# Mutating a minibinder against a Rhodomicrobium spore coat protein U domain

The target was a spore coat protein U domain-containing protein from Rhodomicrobium.

Target sequence: MFVLSRHVCVQLAFFLAGARSAYAEEGARQAIVLQGRAQPVCHFEAARAVRSTNMAVGGGSASQNILSVTQLIDSNARAVATSIAVTLKGMCNHPHVMTVSSGNGGLDPQTRTEAGSGFVQRFNYGASVAWGPSVVTLQTGGIQGQSTPEAVAPGAVSGDLRIDIEVDDPGDSPVVAGTYTDNLVITFRPLL

Starting binder sequence: MRRYSGVPRKQRKLAERVVAEVEKDLPEEVRGKDLPWAMSKQGDDTVFRFYYPDGSVFARVTVP

A model of the two together, with the target as the first chain:
Amino acid sequence: MFVLSRHVCVQLAFFLAGARSAYAEEGARQAIVLQGRAQPVCHFEAARAVRSTNMAVGGGSASQNILSVTQLIDSNARAVATSIAVTLKGMCNHPHVMTVSSGNGGLDPQTRTEAGSGFVQRFNYGASVAWGPSVVTLQTGGIQGQSTPEAVAPGAVSGDLRIDIEVDDPGDSPVVAGTYTDNLVITFRPLL
Amino acid sequence: MRRYSGVPRKQRKLAERVVAEVEKDLPEEVRGKDLPWAMSKQGDDTVFRFYYPDGSVFARVTVP
Repeated sequence: MFVLSRHVCVQLAFFLAGARSAYAEEGARQAIVLQGRAQPVCHFEAARAVRSTNMAVGGGSASQNILSVTQLIDSNARAVATSIAVTLKGMCNHPHVMTVSSGNGGLDPQTRTEAGSGFVQRFNYGASVAWGPSVVTLQTGGIQGQSTPEAVAPGAVSGDLRIDIEVDDPGDSPVVAGTYTDNLVITFRPLL
Repeated sequence: MRRYSGVPRKQRKLAERVVAEVEKDLPEEVRGKDLPWAMSKQGDDTVFRFYYPDGSVFARVTVP
């Protein structure tokens, strides 16, 4: 029984890849492997206003938040200064890419009304989104589906998603009456 | 008249410089019109896109 017990003595010289099992190790041994997978998740709470002028958070959920303008125009049909900053607490437990897109390319009327050349029927706005190491900004100008370049988060991020929106002043032109909307979509895509 | 709304202070100053440079030599198609643009901070780089009215990009600027 001349095991490689000690260099002193055993010299299994290991002779072979399988030599480890030359003879029994003392006693029996059983290994039980425990395995599990953490799935990739991004989750956000509803938006909370941090600062606002002429805007409010009207309602919200984990996936949709409504930001309402209190008074879009004054008694002379001129645009009123309008801005908001909101935060959403959130977490992504994996590397991801963030993009921001505008559906209408600005606040667009739900119903188009024929108007003289002196009237405005769109409000442009700037939106800035800050998330972990990333900042994206989008300035509208009438392009449907306008999207930011991708912002890469190379790891997990937890904290506040901050969104700052400022509606542009269209100047001295009067605004056509109507309901003006846009859909600002923030997309988080896994990096795999 | 357009502003760089929603941009953090440091990013706002950068955007002002980049937009001003692009505005010095605008394509004919965009002069006197709304100027849609976007930017993203990509690590240490900041990437800008500027658009024609049809949505195609006429300028891309990367600032290290």

All structures and changes in binding described here were computed predictions, not measurements.

## Step 1: D34E+S40Y

In the starting binder, loop residue D34 formed a salt bridge with target R122, hydrogen-bonded to N124 and touched G141. S40, in the binder's first strand, lay against target P149 and bonded to the backbone of E150. (Residues numbered above 64 always belong to the target.)

The double mutant was predicted to bind much more weakly, so the starting sequence remained the working design. The binder docked differently, with E34 against Q146 and Y40 against Q139 and D168. Either larger side chain may have been a poor fit for the original arrangement.

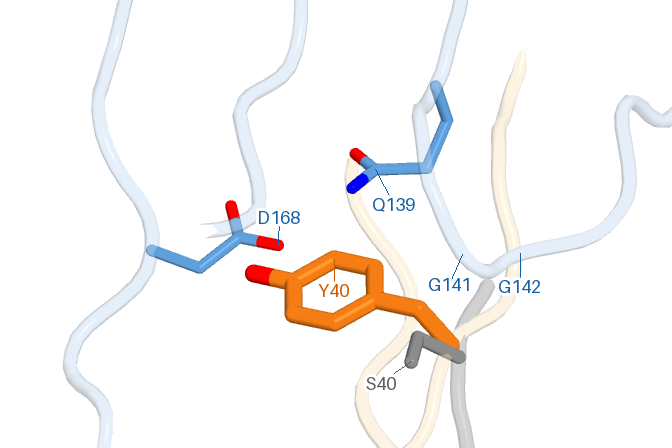
S40Y near target Q139 and D168, with the old binder laid onto the new pose, the old side chain gray, the new one orange and target residues blue. Each close-up shows one of several predicted models, with close polar atoms joined by dashes; the description keeps to bonds found in a majority of the models.

## Step 2: P36A+S40V

P36, in the loop before the first strand, touched target G141 and I143, while S40 met P149 and E150. This pair was predicted to bind more tightly and entered the working design.

A36 kept both of the proline's partners. V40 gave up the hydrogen bond but nestled among V136, P149 and A151. A compact nonpolar side chain plausibly suited that hydrophobic patch, although neither mutation was tested alone.

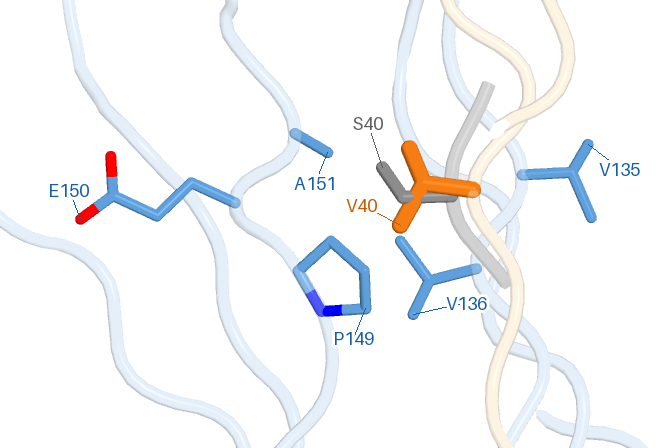
S40V beside target V136, P149 and A151.

## Step 3: K41L+Q42N

In the first strand, K41 paired backbone to backbone with target V135, and Q42 only grazed E150, A151 and V152. Predicted binding hardly changed, and the mutations were left behind.

L41 kept the backbone bond, which needs no particular side chain. N42 hydrogen-bonded to S134 and the V152 backbone and rested against A151 and V152. New polar contacts may merely repay the cost of displacing water.

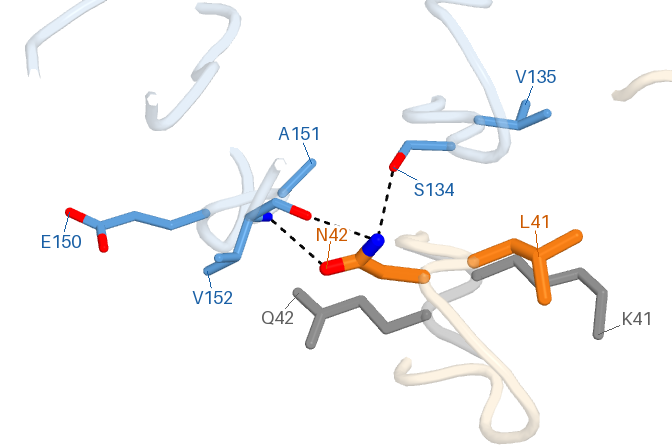
K41L and Q42N with target S134, V135, A151 and V152.

## Step 4: G6A

G6, in the binder's N-terminal loop, hydrogen-bonded through its backbone to target S128. With alanine there, the binder was predicted to bind far more weakly, and the working design kept glycine.

No reliable docking emerged, so contacts could not explain why an added methyl group was so costly in this sequence.

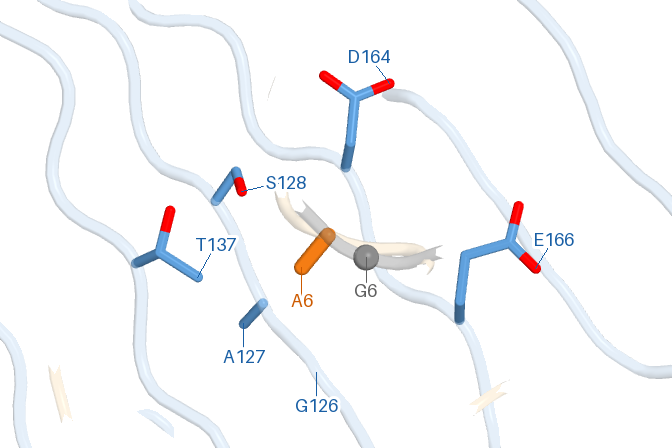
G6A laid onto the earlier design's pose, near target G126, A127, S128 and E166.

## Step 5: D34Q

In the working design, D34 hydrogen-bonded to target N124 and touched G141. The glutamine variant was predicted to bind more weakly and was dropped.

Q34 touched both residues but made no hydrogen bond. Aspartate's shorter reach probably suited N124, and its negative charge may have complemented nearby R122.

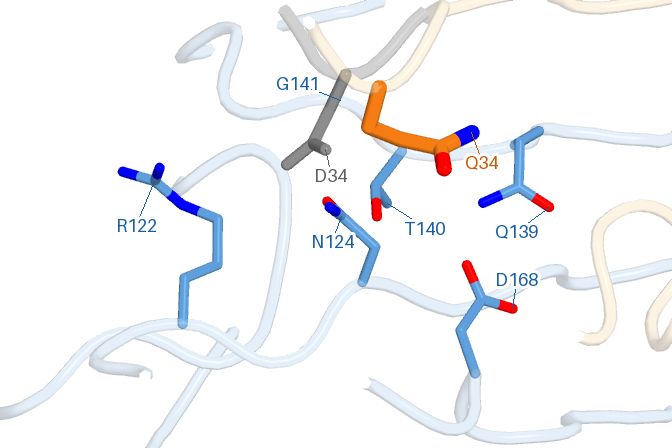
D34Q among target R122, N124 and G141.

## Step 6: A38S

A38, in the first strand, rested on target T148. Serine left predicted binding about where it was, so alanine stayed.

S38 touched P149 instead. Elsewhere, binder R12 gained a salt bridge with E166, while binder Y51 lost its contacts with Q146 and S147. These changes may have offset one another.

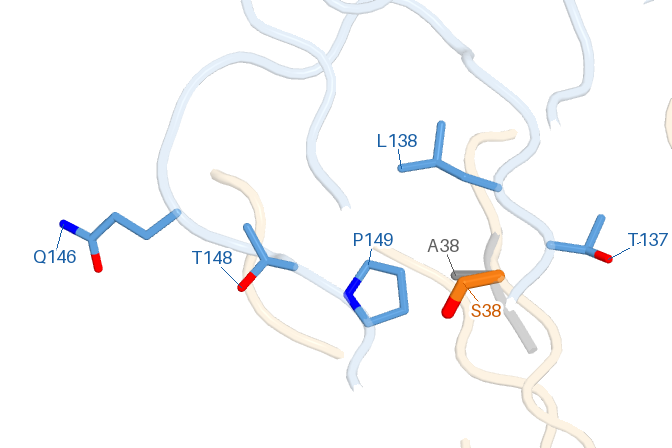
A38S next to target T148 and P149.

## Step 7: R2S+R49Y

R2, near the N-terminus, only brushed target D168, and R49, in the second strand, lay against P149. Together the mutations gave a binder predicted to bind more tightly, and both were carried forward.

S2 remained marginal, Y49 still met P149, and binder Q42 gained packing and a hydrogen bond with S134. Aromatic rings often sit well against proline, which offers one explanation, but the contribution of R2S could not be separated.

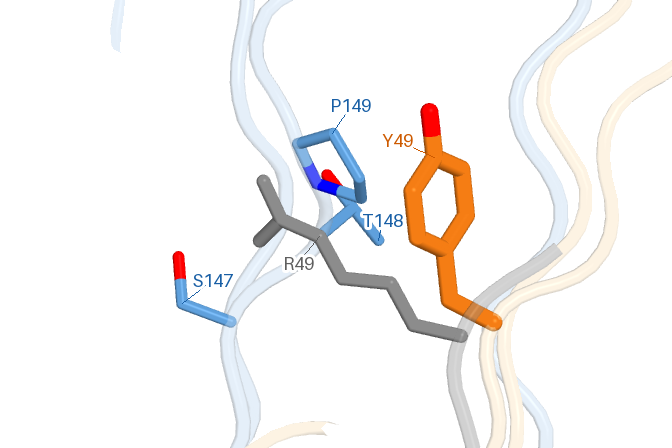
R49Y with target S147, T148 and P149.

## Step 8: L35R+A38N

Loop residue L35 skimmed target Q139, T140 and G141, and A38 sat on T148. The variant was predicted to bind more weakly and was set aside.

R35 stayed peripheral. N38 kept T148 and hydrogen-bonded to Q146 and the S147 backbone, but Y51 lost those same partners, and Q42 no longer packed against S134. The asparagine may have competed for a site that the binder already used.

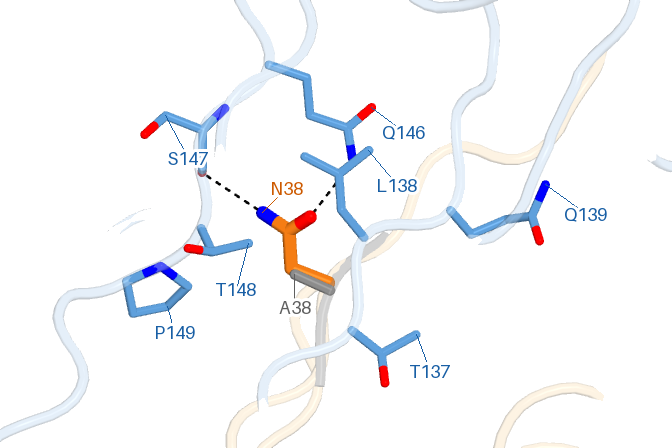
A38N near target Q146, S147 and T148.

## Step 9: R3T+K41S

R3, in the N-terminal loop, made glancing contact with target Q139 and D168, while K41 held its backbone bond to V135. Predicted binding was essentially unchanged, and neither mutation was adopted.

T3 touched and hydrogen-bonded to D168, binder S5 bonded to the E166 backbone, and V40 regained A151. S41 preserved the strand pairing, again suggesting that this position worked mainly through its backbone.

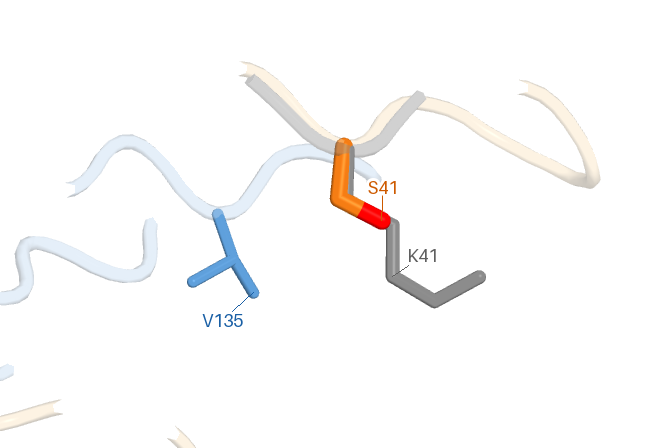
K41S beside target V135.

## Step 10: M39Q+G55Y

M39, in the first strand, both paired with the backbone of target T137 and packed against that residue. Loop residue G55 scarcely reached I143. This combination was predicted to bind more weakly, leaving the working design as it was.

Q39 kept the backbone bond but lost the packing. Y55 spread over I143, Q146 and S147, while Y51 lost its bond to S147. Either the loss of methionine's nonpolar contact or crowding by the new ring could have been responsible.

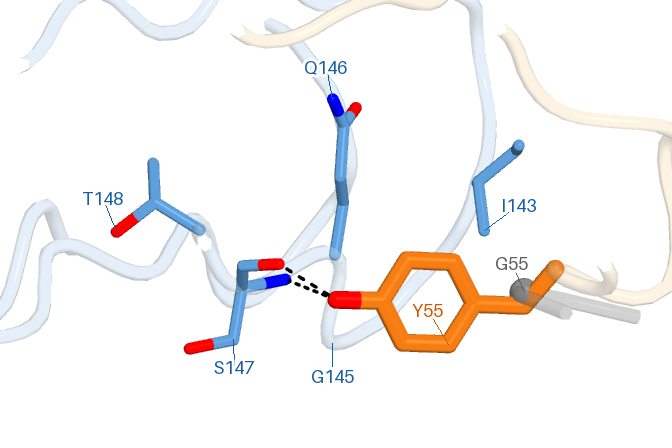
G55Y with target I143, Q146 and S147.

## Step 11: K41Y+Y51T

K41 paired with target V135, and Y51, in the second strand, leaned on Q146 and hydrogen-bonded to the S147 backbone. The resulting binder was predicted to bind far more weakly and was discarded.

Y41 kept the pairing and added packing against V135, whereas T51 merely grazed I143. V40 picked up A151, but Q42 let go of S134. Since position 41 had seemed tolerant, shortening residue 51 was the likelier cause, though it was not isolated.

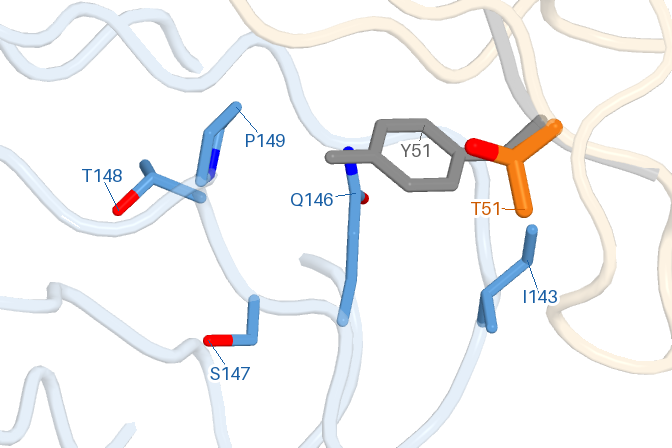
Y51T near target I143, Q146 and S147.

## Step 12: K41R+Y51R

The same two residues, K41 opposite V135 and Y51 against Q146 and S147, both became arginine. Predicted binding was again much weaker, and the working design stood.

R41 kept its backbone bond, and R51 still reached the S147 backbone but did not pack against Q146. V40 gained A151, and Q42 lost its packing with S134. Both replacements of Y51 pointed to a role for the aromatic ring. Contacts alone did not explain the size of the effect, because A38S had removed Y51's contacts at little predicted cost.

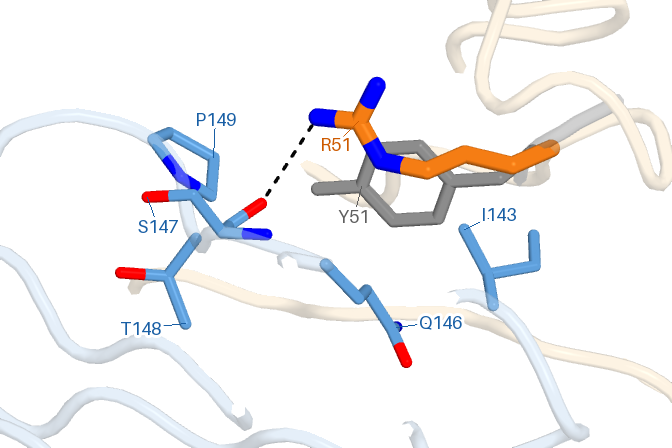
Y51R alongside target Q146 and S147.

## Step 13: S5E

S5, in the N-terminal loop, lay against target E166. The glutamate mutant was predicted to bind much more weakly and was not kept.

Its position on the target was too uncertain for contacts to be assigned. Repulsion was a reasonable guess, since the earlier pose would have put a new negative charge near E166 and D168.

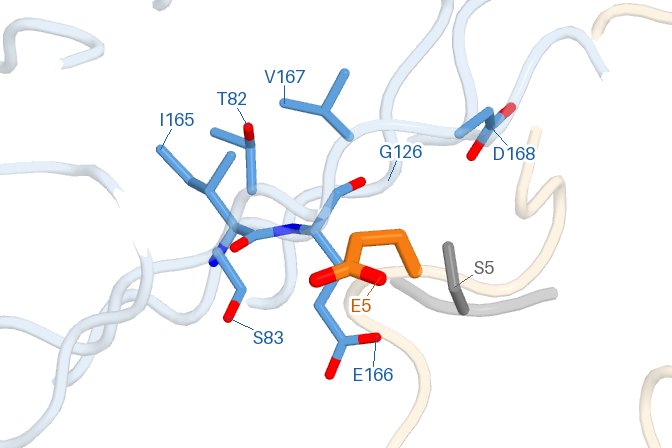
S5E laid onto the earlier design's pose, near target E166 and D168.

## Step 14: G6A

G6, still bonded through its backbone to target S128, was again changed to alanine. This time the variant was predicted to bind more tightly, and it became the working design.

A6 retained the S128 bond and tucked against G126, A127 and E166, suggesting that its methyl group filled a small space. Only R2S+R49Y distinguished this sequence from the one in step 4. Those mutations may have steadied the docking enough to accommodate alanine, though the contacts did not show how. A mutation's predicted effect could thus reverse with its background.

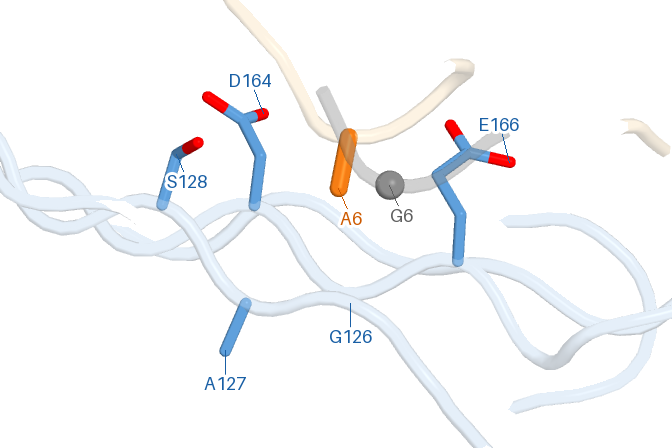
G6A with target G126, A127, S128 and E166.

## Step 15: A38M+Y52L

A38 touched target T148, and loop residue Y52 only brushed I143. With both replaced, the binder was predicted to bind more weakly, so neither change was retained.

M38 reached L138, Q146, S147 and T148, while L52 remained marginal. Y51 traded Q146 for I143, and V40 lost P149. Like asparagine, methionine may have displaced neighbours from useful positions, although both were tested alongside a second mutation.

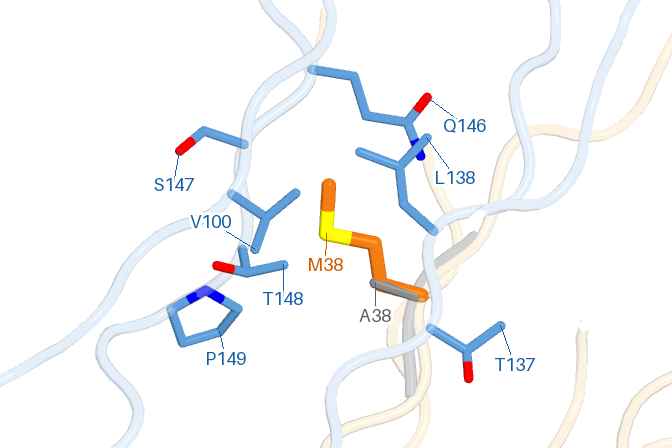
A38M among target L138, Q146, S147 and T148.

## Step 16: P8T+Q42L

Loop residue P8 rested on target V135. Q42 touched S134 and A151 and hydrogen-bonded to the V152 backbone. The pair was predicted to bind more weakly and was rejected.

Neither new residue kept a consistent target contact, and the binder shifted. S5 lost E166, and A6 lost G126 and A127. New contacts from binder R12, W37 and Y51 apparently did not compensate. Proline's rigidity, glutamine's hydrogen bond or both may have helped hold the earlier pose.

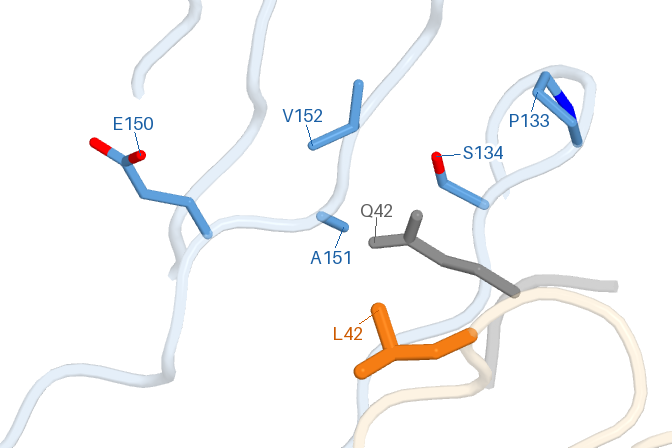
Q42L near target S134, A151 and V152.

## Step 17: S5P

S5, lying against target E166, became proline. The prediction showed no appreciable change in binding, and serine was retained.

P5 still touched E166, binder Y4 gained Q139, and A6 lost A127. Taken with S5E, this suggested that position 5 accepted compact, uncharged residues.

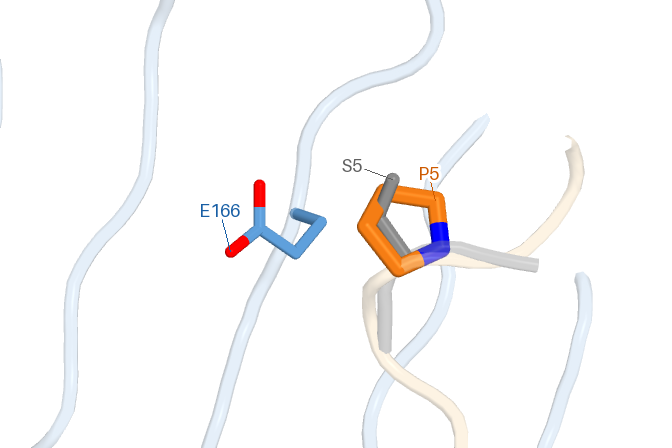
S5P beside target E166.

## Step 18: M1R+L35V

Both loop residues were peripheral, with M1 grazing target E166, V167 and D169, and L35 skimming Q139, T140 and G141. The variant was predicted to bind about as tightly as before and was not adopted.

R1 formed a salt bridge with D169, V35 stayed marginal, and W37 gained contact with T137. A salt bridge at a chain end may be too mobile and exposed to add much.

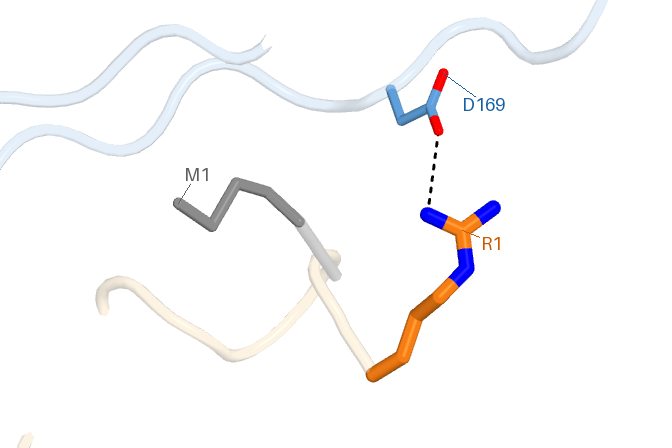
M1R near target D169, with the old binder laid onto the new pose.

## The final design and what the target wants

The best design carried R2S+G6A+P36A+S40V+R49Y. It was predicted to bind far more tightly than the starting binder, and its interface was modelled with confidence.

Final binder sequence: MSRYSAVPRKQRKLAERVVAEVEKDLPEEVRGKDLAWAMVKQGDDTVFYFYYPDGSVFARVTVP

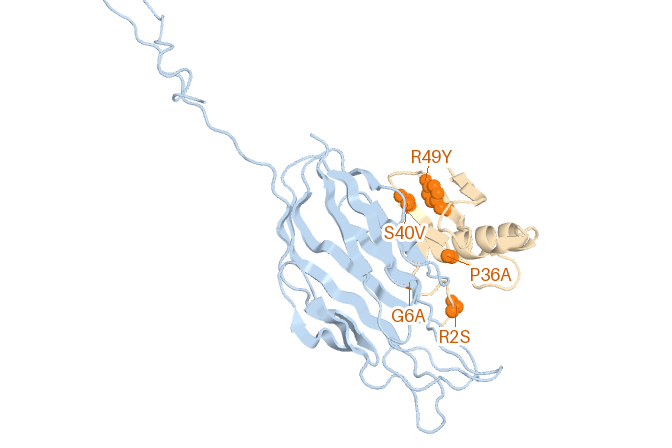
The final complex, with the target pale blue, the binder pale orange and side chains that differ from the start as orange spheres.

The predictions favored a binder whose first strand paired with a target strand, through backbone bonds from W37, M39 and K41 to Q139, T137 and V135. Along it, they favored nonpolar packing at 37 and 39, a small residue at 38, and valine at 40 against V136 and P149. Position 41 appeared permissive, while position 42 seemed to suit an amide able to reach the V152 backbone.

Around that strand, the favored design placed aspartate at 34 beside R122 and N124, alanine at 36 against G141 and I143, and tyrosines at 49 and 51 against P149 and Q146. Its N-terminal loop had a compact neutral residue at 5, proline at 8 and alanine at 6, the last favored only once R2S+R49Y was present. Many of these preferences rested on paired mutations, and W37 was never varied.

The predictions argued against glutamate at 5 and against replacing D34. Less directly, they disfavored removing the ring at 51 or adding bulk at 38 or 40. Extra contacts alone were a poor guide to predicted binding, especially when they came at a neighbour's expense.